Substitutions in a minibinder against a wheat glutaredoxin domain

The target is a glutaredoxin domain-containing protein from Triticum, and its site poses a problem of mixed chemistry. Leucine, valine and isoleucine side chains lie among acids, histidines and an arginine, so a binder has to cover nonpolar surface without stranding polar groups away from water. All structures and binding changes here are a computational model's predictions, not observations.

Target sequence: MVSSTNEVRRTVQERPVVVVGRPECCLAVVARHLLLRQGVNPAVLEVSYDADPATLVYALRSKDDNTKLVTDVAFPVVFVGGRLLGGLDRLITMHIAEELVPLLRQAGALWL

Starting binder: MSIEELMEKLKKAKSDKAFLELFEIMKELYKKSGGKHSPESQKLFDFWYNRFEKHREKRRKENQ

Predicted starting complex, target first:
């Protein structure tokens, strides 16, 4: 099932962790499994095969966000606490640095 | 690099940097094979993850 930009925006606002990827994307599954092993069950949304990740991220930017336009993003795209975390590379580097669990707690995705 | 070669390198990896580098290679293999999730792609990720977590657990013990 393919989600619209508005459905993605709503889910990012409602769920503490959201993974957005192309249908059947193995890297989105990797992101989900990494998060599951931390105790987090993210919302996983699929968008059209021809969706552009930079366009999607730009459309989802908060109007209070002072960050520059992000043009170097690839699916899967991960949002934590309603904010863009980044792609799978960012998720992995935060996991390795042991910064991922604190971020997930701050976002309300983990109770312990 | 083939999946088998990646798995052999994962068996020898001993640093965070090595695991990050091998993760990048895994992503490139996925892209070249169409990027679609499959039982084979799942096995490769599970192997990477299990080896990485063994490495991290060893590092945690050394820091205590």
């Amino acid at each position: 099932m393919v989600s619209s930009t508005n459905e993605v925006r709503r889910t990012v606002q409602e769920r503490p962790v959201v993974v957005v990827g192309r249908p059947e994307c193995c890297l989105a599954v990797v992101a989900r499994h990494l998060l599951l092993r931390q105790g987090v069950n993210p919302a996983v949304l699929e968008v059209s095969y021809d969706a552009d990740p930079a366009t999607l991220v730009y459309a989802l930017r908060s109007k209070d966000d002072n960050t520059k336009l992000v043009t170097d993003v690839a699916f899967p795209v991960v949002f934590v606490g309603g904010r863009l975390l980044g792609g799978l590379d960012r998720l992995i580097t935060m996991h390795i640095a042991e910064e991922l669990v604190p971020l997930l707690r701050q976002a309300g995705a983990l109770w312990l | 690099m083939s999946i088998e070669e990646l798995m052999e390198k994962l068996k020898k990896a001993k640093s965070d940097k090595a695991f990050l580098e091998l993760f990048e290679i895994m992503k490139e293999l996925y892209k070249k094979s169409g990027g679609k999730h499959s039982p084979e792609s799942q096995k490769l990720f599970d192997f990477w993850y299990n080896r990485f977590e063994k490495h991290r657990e060893k590092r945690r013990k050394e820091n205590q």

The 64-residue binder meets the site with its second and third helices and the loop between them. Substitutions always refer to the binder. Each variant is compared with the parent sequence, the best design so far, which changes only where noted.

1. Phe23Leu+Glu24Leu+Phe45Tyr+Asp46Glu. In helix 2, Phe23 rests against target Val30, Leu88 and Ile92, and Glu24 sits near the like-charged target Asp89. In helix 3, Phe45 covers target Val30 and His33, and Asp46 grazes target Arg37. This variant is predicted to show weaker binding than the parent sequence. Leu23 and Tyr45 both leave target Val30, the tyrosine moving to Cys26 and Leu27, and Glu46 has no steady partner. Uncovering the valine may outweigh any relief of repulsion by Leu24.

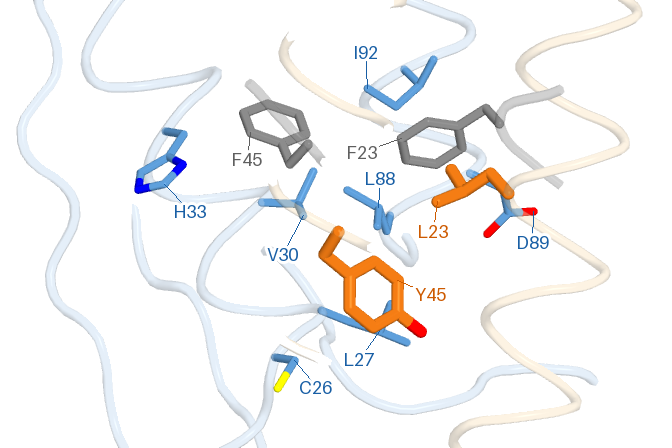
Phe23Leu and Phe45Tyr near target Val30, Leu88 and Ile92, with old side chains gray, new ones orange and target residues blue. In every panel, a dashed line is a polar contact in that particular model; the text follows the consensus of the predictions, so the two can differ.

2. Phe23Ala+Arg56Leu. Phe23 fills the target's nonpolar patch around Leu88, while Arg56 in helix 3 forms a salt bridge with target Glu98. Against the parent sequence, the prediction is far worse. No reliable pose emerges. Shrinking a ring to a methyl group plausibly leaves a cavity, although an ion pair is removed too.

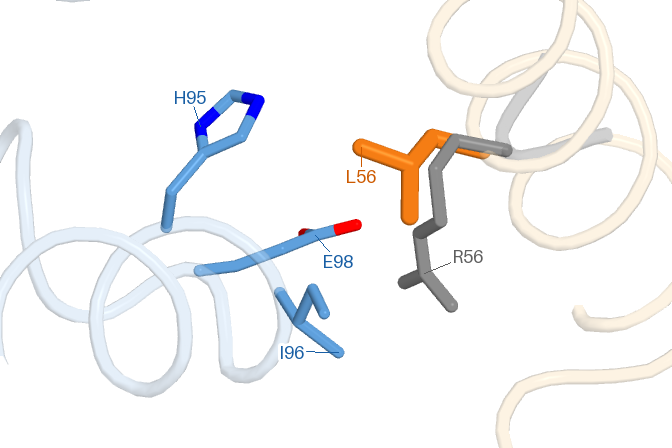
Arg56Leu near target His95, Ile96 and Glu98, with the variant laid onto the earlier design's pose.

3. Asp16Met+Phe52Tyr. Asp16 in helix 2 touches target Ile96, and Phe52 in helix 3 lies against target His95 and Ile96. So, this variant versus the parent sequence: it is expected to bind far more weakly. The model cannot place it with confidence. Burying a hydroxyl without a partner could be costly, but the methionine may equally be responsible.

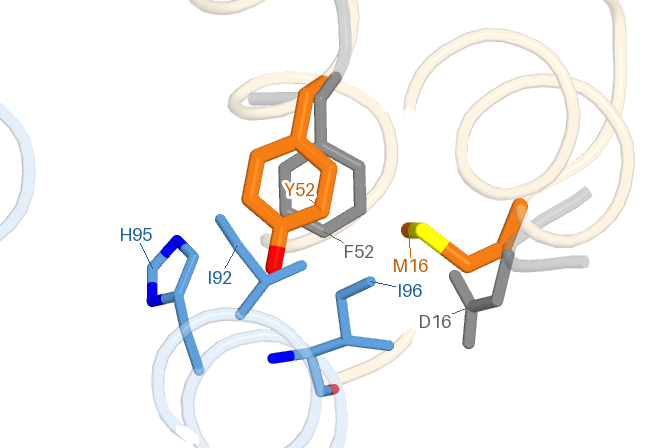
Phe52Tyr and Asp16Met near target Ile92, His95 and Ile96, with the variant laid onto the earlier design's pose.

4. Glu24His+Tyr49Leu. Glu24 faces target Asp89, and binder Tyr49 in helix 3 leans on target Leu34 and Arg37 while hydrogen-bonding to Gln38. This variant is predicted to show stronger binding than the parent sequence, and it becomes the new parent. His24 only brushes target Asp89, and Leu49 settles against target His33 and Leu34. Binder Gln42, Asp46 and Phe52 gain contacts with target Val29, His33 and Ile92, respectively. Reduced repulsion and closer seating of helix 3 are both plausible causes.

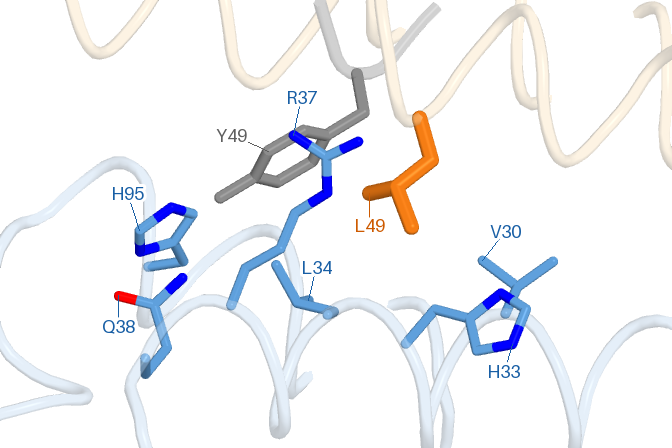
Tyr49Leu near target His33, Leu34, Arg37 and Gln38.

5. Phe23Trp+Lys27Ile+Leu49Gln+Arg56Tyr. Phe23 contacts target Leu88 and Ile92, and Lys27 in helix 2 lies along target Leu27 and pairs with Asp89. Leu49 touches target His33 and Leu34, and Arg56 engages target Ile96 and Glu98. Relative to the parent sequence, the computed result is far worse. Trp23, Gln49 and Tyr56 all find hydrogen bonds, but the salt bridge to target Asp89 disappears, Gln49 leaves target Leu34 and binder Phe52 leaves target Ile92. The new bonds apparently cannot repay those losses.

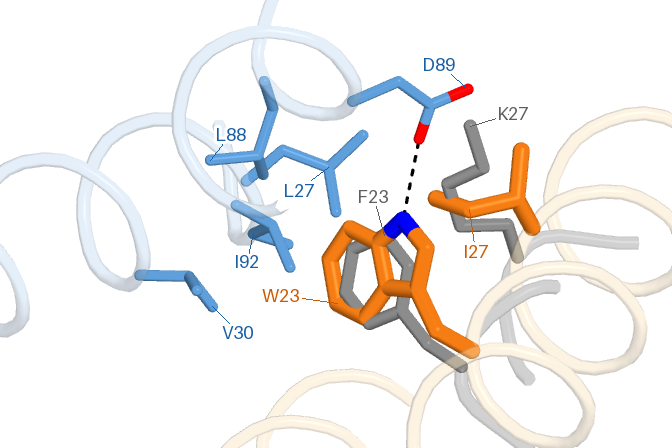
Phe23Trp and Lys27Ile near target Leu27, Val30, Leu88, Asp89 and Ile92.

6. Phe45Trp+Glu53Gln. Phe45 now spans target Cys26, Leu27 and Val30. Glu53 in helix 3 rests on target Arg37 and hydrogen-bonds to Gln38 and His95. So, this variant versus the parent sequence: predicted binding is about the same. Trp45 covers the same residues, and Gln53 keeps target Arg37 and His95, though binder Asp46 loses its bond to target His33. A larger ring seems to fit at 45, and charge seems dispensable at 53.

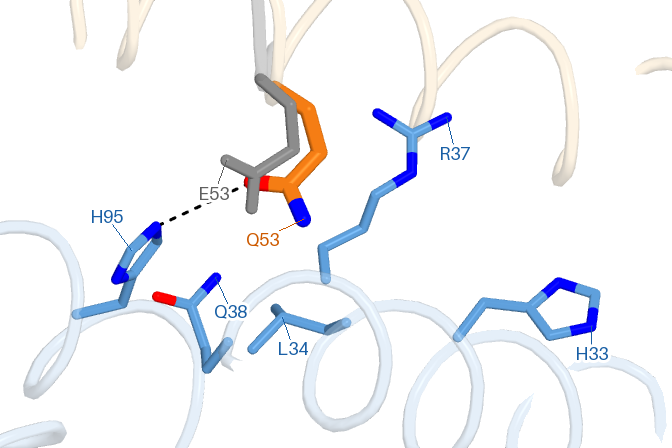
Glu53Gln near target Arg37, Gln38 and His95.

7. Lys27Asp+Phe45Ile. Lys27 pairs with target Asp89, and Phe45 covers the target surface around Val30. This variant is expected to show far weaker binding than the parent sequence. No dependable pose is found. Aspartate would turn an attraction into a repulsion, and isoleucine offers less surface than a ring, so either could contribute.

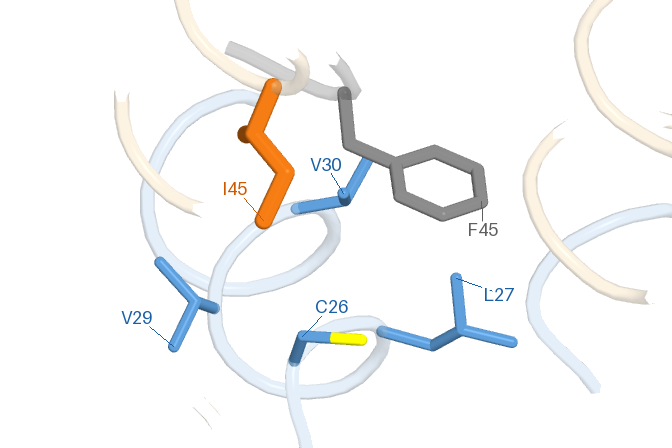
Phe45Ile near target Cys26, Leu27, Val29 and Val30.

8. Phe23Tyr+Arg56Leu. Phe23 sits on target Leu88 and Ile92, while Arg56 bonds to the backbone of target Ile96 and pairs with Glu98. Against the parent sequence, the prediction is far better, and this variant is carried forward. Tyr23 keeps the nonpolar contacts and adds a hydrogen bond to target Asp89. Leu56 rests on target His95, while binder Arg59 takes over the bonds to target Ile96 and Glu98. Neither substitution is isolated, but Leu56 also appeared in variant 2, which suggests that alanine was the main liability there.

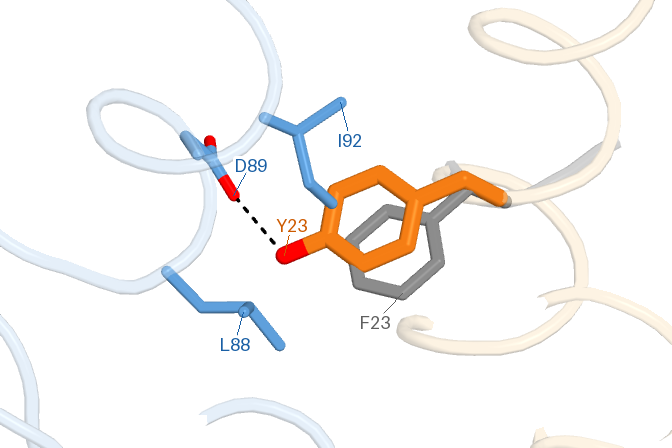
Phe23Tyr near target Leu88, Asp89 and Ile92.

9. Phe45Val+Asp46Glu. Phe45 contacts target Cys26, Leu27 and Val30, and Asp46 hydrogen-bonds to target His33. So, this variant versus the parent sequence: it is expected to bind more weakly. Glu46 keeps its bond and adds a salt bridge to target Arg37, but Val45 reaches only target Val30. The lost nonpolar coverage probably matters more than the added ion pair.

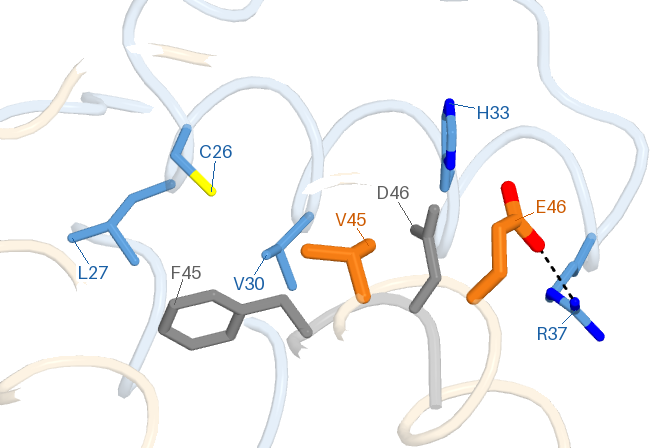
Phe45Val and Asp46Glu near target Cys26, Leu27, Val30, His33 and Arg37.

10. His37Phe+Asn50Asp. His37 in the loop touches target Glu24 and shares a backbone hydrogen bond with it. Asn50 in helix 3 hydrogen-bonds to target Arg37. This variant is predicted to show binding on par with the parent sequence. Phe37 keeps the backbone bond and also reaches target Cys26, while Asp50 forms a salt bridge with the arginine. Competition from water may limit what these additions are worth.

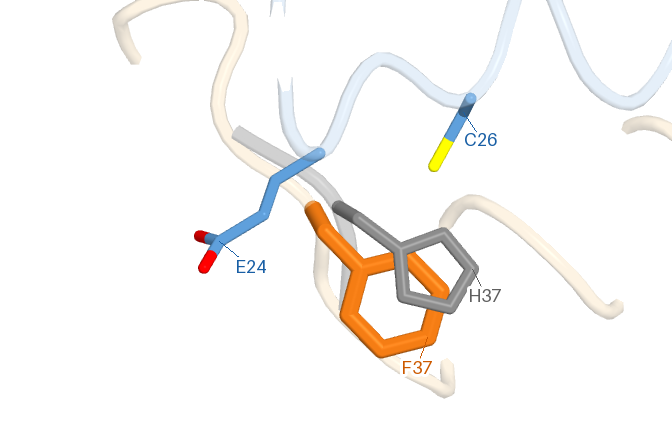
His37Phe near target Glu24 and Cys26.

11. Ser41Val+Gln42Lys+Asp46Thr+Arg59Ala. Along helix 3, Ser41 grazes target Cys26, Gln42 touches target Val29, Asp46 bonds to target His33, and Arg59 holds target Ile96 and Glu98. Relative to the parent sequence, the computed result is worse. Val41 and Lys42 only skim target Cys26, Thr46 and Ala59 lack steady partners, and the loop's backbone bond to target Glu24 is gone. The cost is probably spread over several of these losses.

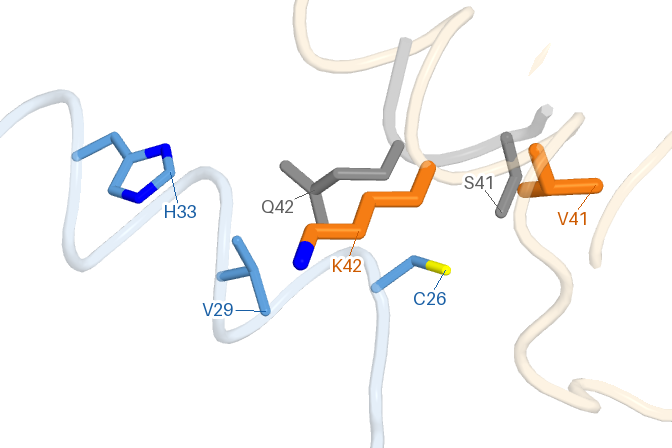
Gln42Lys and Ser41Val near target Cys26, Val29 and His33.

12. Tyr23Trp+Lys27Ile. Both old residues engage target Asp89, Tyr23 by a hydrogen bond and Lys27 by a salt bridge. So, this variant versus the parent sequence: predicted binding is weaker. Trp23 still bonds to the aspartate and Ile27 still touches target Leu27. As in variant 5, the missing ion pair is a likely cause, though the indole's bulk may also count.

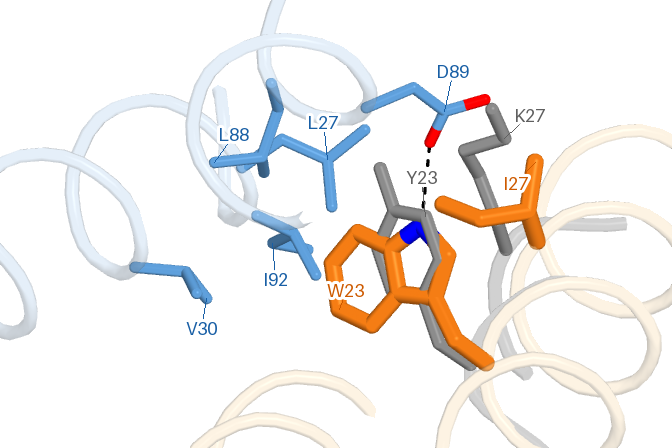
Tyr23Trp and Lys27Ile near target Leu27, Val30, Leu88, Asp89 and Ile92.

13. Glu53Leu+Arg59Lys. Glu53 touches target Arg37 and bonds to Gln38 and His95, while Arg59 bonds to target Ile96 and Glu98. This variant is expected to show binding comparable to the parent sequence. Leu53 keeps only the arginine contact, and Lys59 hardly reaches target Ile96. Binder Leu56 now touches that isoleucine, and binder Arg60 bonds to the backbone of target His95, so neighbors may be compensating.

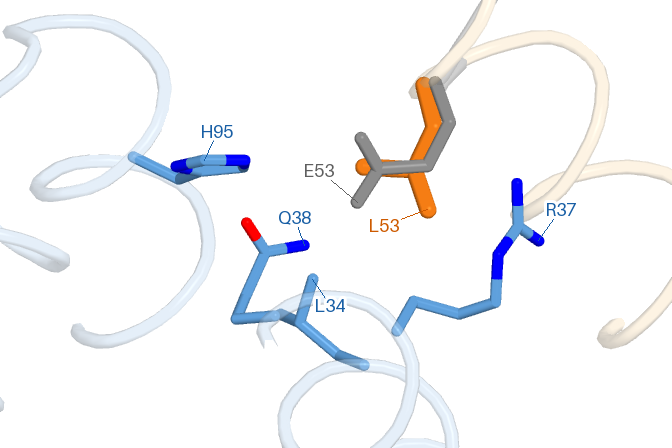
Glu53Leu near target Leu34, Arg37, Gln38 and His95.

14. Leu20Phe+Lys27Leu+Arg59Gln+Arg60Ile. Leu20 in helix 2 rests on target Ile96, Lys27 pairs with target Asp89, and both arginines pair with target Glu98. Against the parent sequence, the prediction is far worse. The pose is too uncertain to read. Stripping the positive partners from both target acids is a plausible cause, and Phe20 may add crowding.

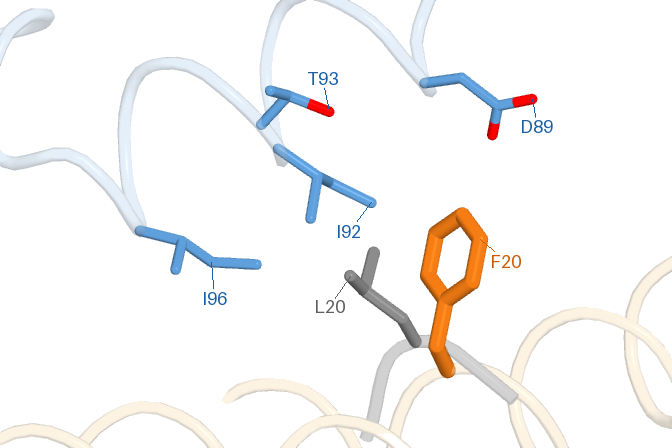
Leu20Phe near target Asp89, Ile92, Thr93 and Ile96.

15. His37Met+Asp46Asn+Phe52Val+Arg60Glu. His37 holds the backbone of target Glu24, Asp46 bonds to target His33, Phe52 covers target Ile92, His95 and Ile96, and Arg60 pairs with target Glu98. So, this variant versus the parent sequence: it is expected to bind far more weakly. The binder shifts, leaving Met37 and Val52 with glancing contacts and Asn46 and Glu60 with no steady ones. The missing ring and the acid introduced near target Glu98 may both unseat it.

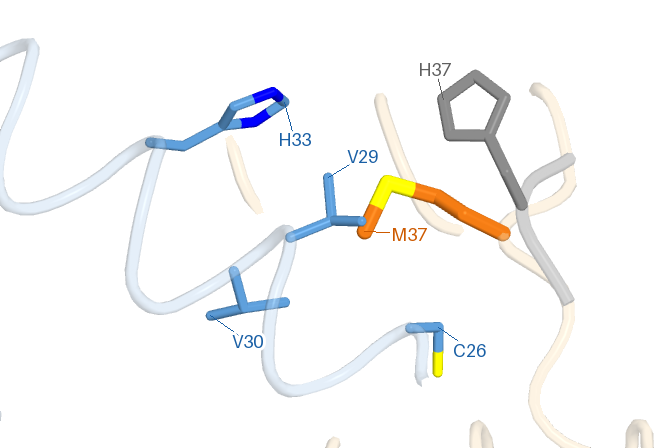
His37Met near target Cys26, Val29, Val30 and His33, with the old binder laid onto the new pose.

16. Glu21Thr+Lys31Leu+His37Phe+Asn50Asp. Glu21 and Lys31 in helix 2 have no steady target partners, while His37 bonds to target Glu24 and Asn50 to target Arg37. This variant is predicted to show stronger binding than the parent sequence, which it replaces. Phe37 and Asp50 behave as in variant 10, where the pair made little difference, so Thr21 or Leu31 probably contributes. Yet Thr21 makes no lasting contact and Leu31 only grazes target Leu27, so the contacts do not explain the gain.

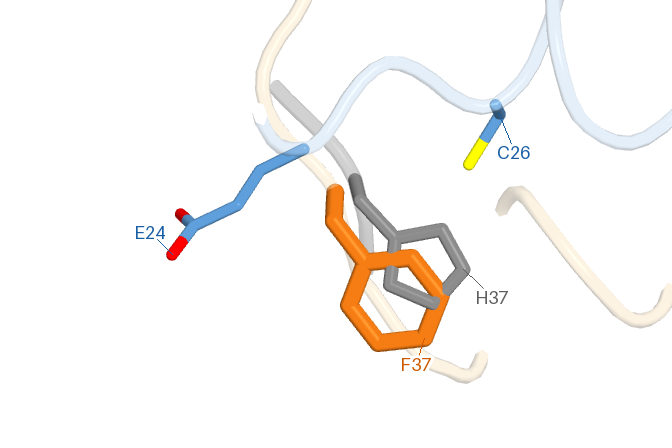
His37Phe beside target Glu24 and Cys26.

17. Tyr23His+Glu53Phe. Tyr23 covers target Leu88 and Ile92 and bonds to Asp89, while Glu53 bonds to target Gln38 and His95. Relative to the parent sequence, the computed result is far worse. His23 keeps those partners, and Phe53 lies against target Leu34, Arg37 and His95 without hydrogen bonds. Since Leu53 also lacked those bonds, the smaller, more polar ring at 23 or the bulk at 53 is the likelier cause.

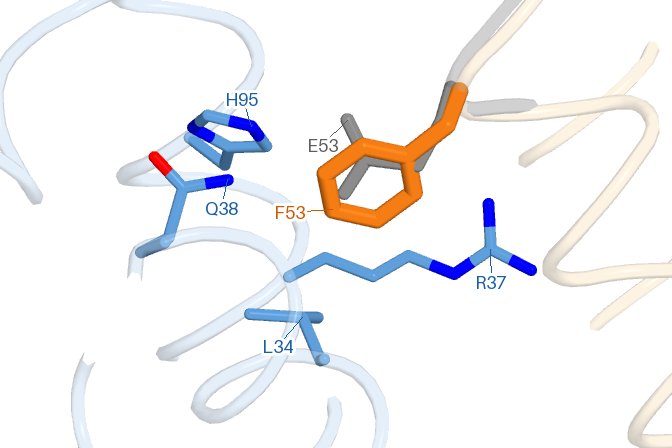
Glu53Phe near target Leu34, Arg37, Gln38 and His95.

The best design is variant 16, which also carries the substitutions of variants 4 and 8. It has a confidently modelled interface and is predicted to bind far better than the starting binder.

Final binder: MSIEELMEKLKKAKSDKAFLTLYHIMKELYLKSGGKFSPESQKLFDFWLDRFEKHLEKRRKENQ

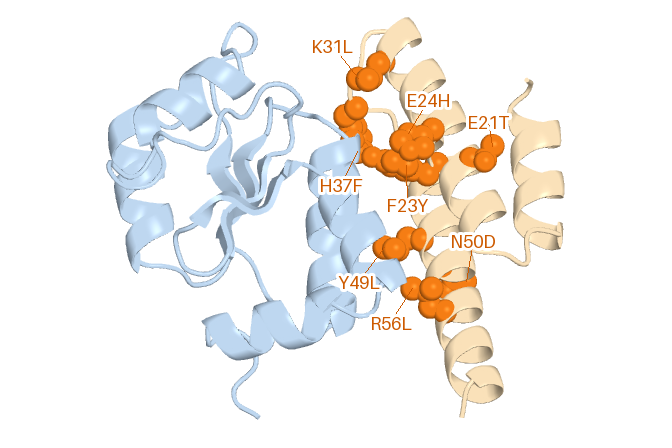
The final complex, with the target pale blue, the binder pale orange and side chains that differ from the start as orange spheres.

Every variant changes several residues, so preferences at single positions remain inferences. The predictions favor an aromatic core on the binder: Tyr23 over target Leu88 and Ile92 with its hydroxyl on Asp89, phenylalanine or tryptophan at 45 over target Cys26, Leu27 and Val30, and Phe52 against target Ile92, His95 and Ile96. Leucine suits binder positions 49 and 56, beside target Leu34 and His95.

Around that core, they favor Lys27 paired with target Asp89, a basic residue near target Glu98 such as binder Arg59, and a loop that keeps its backbone bond to target Glu24. Binder position 53 accepts glutamate, glutamine or leucine. They disfavor shrinking the core rings, giving up Lys27, and placing acids near target Asp89 or Glu98, and extra polar bonds do not appear to make up for lost nonpolar coverage.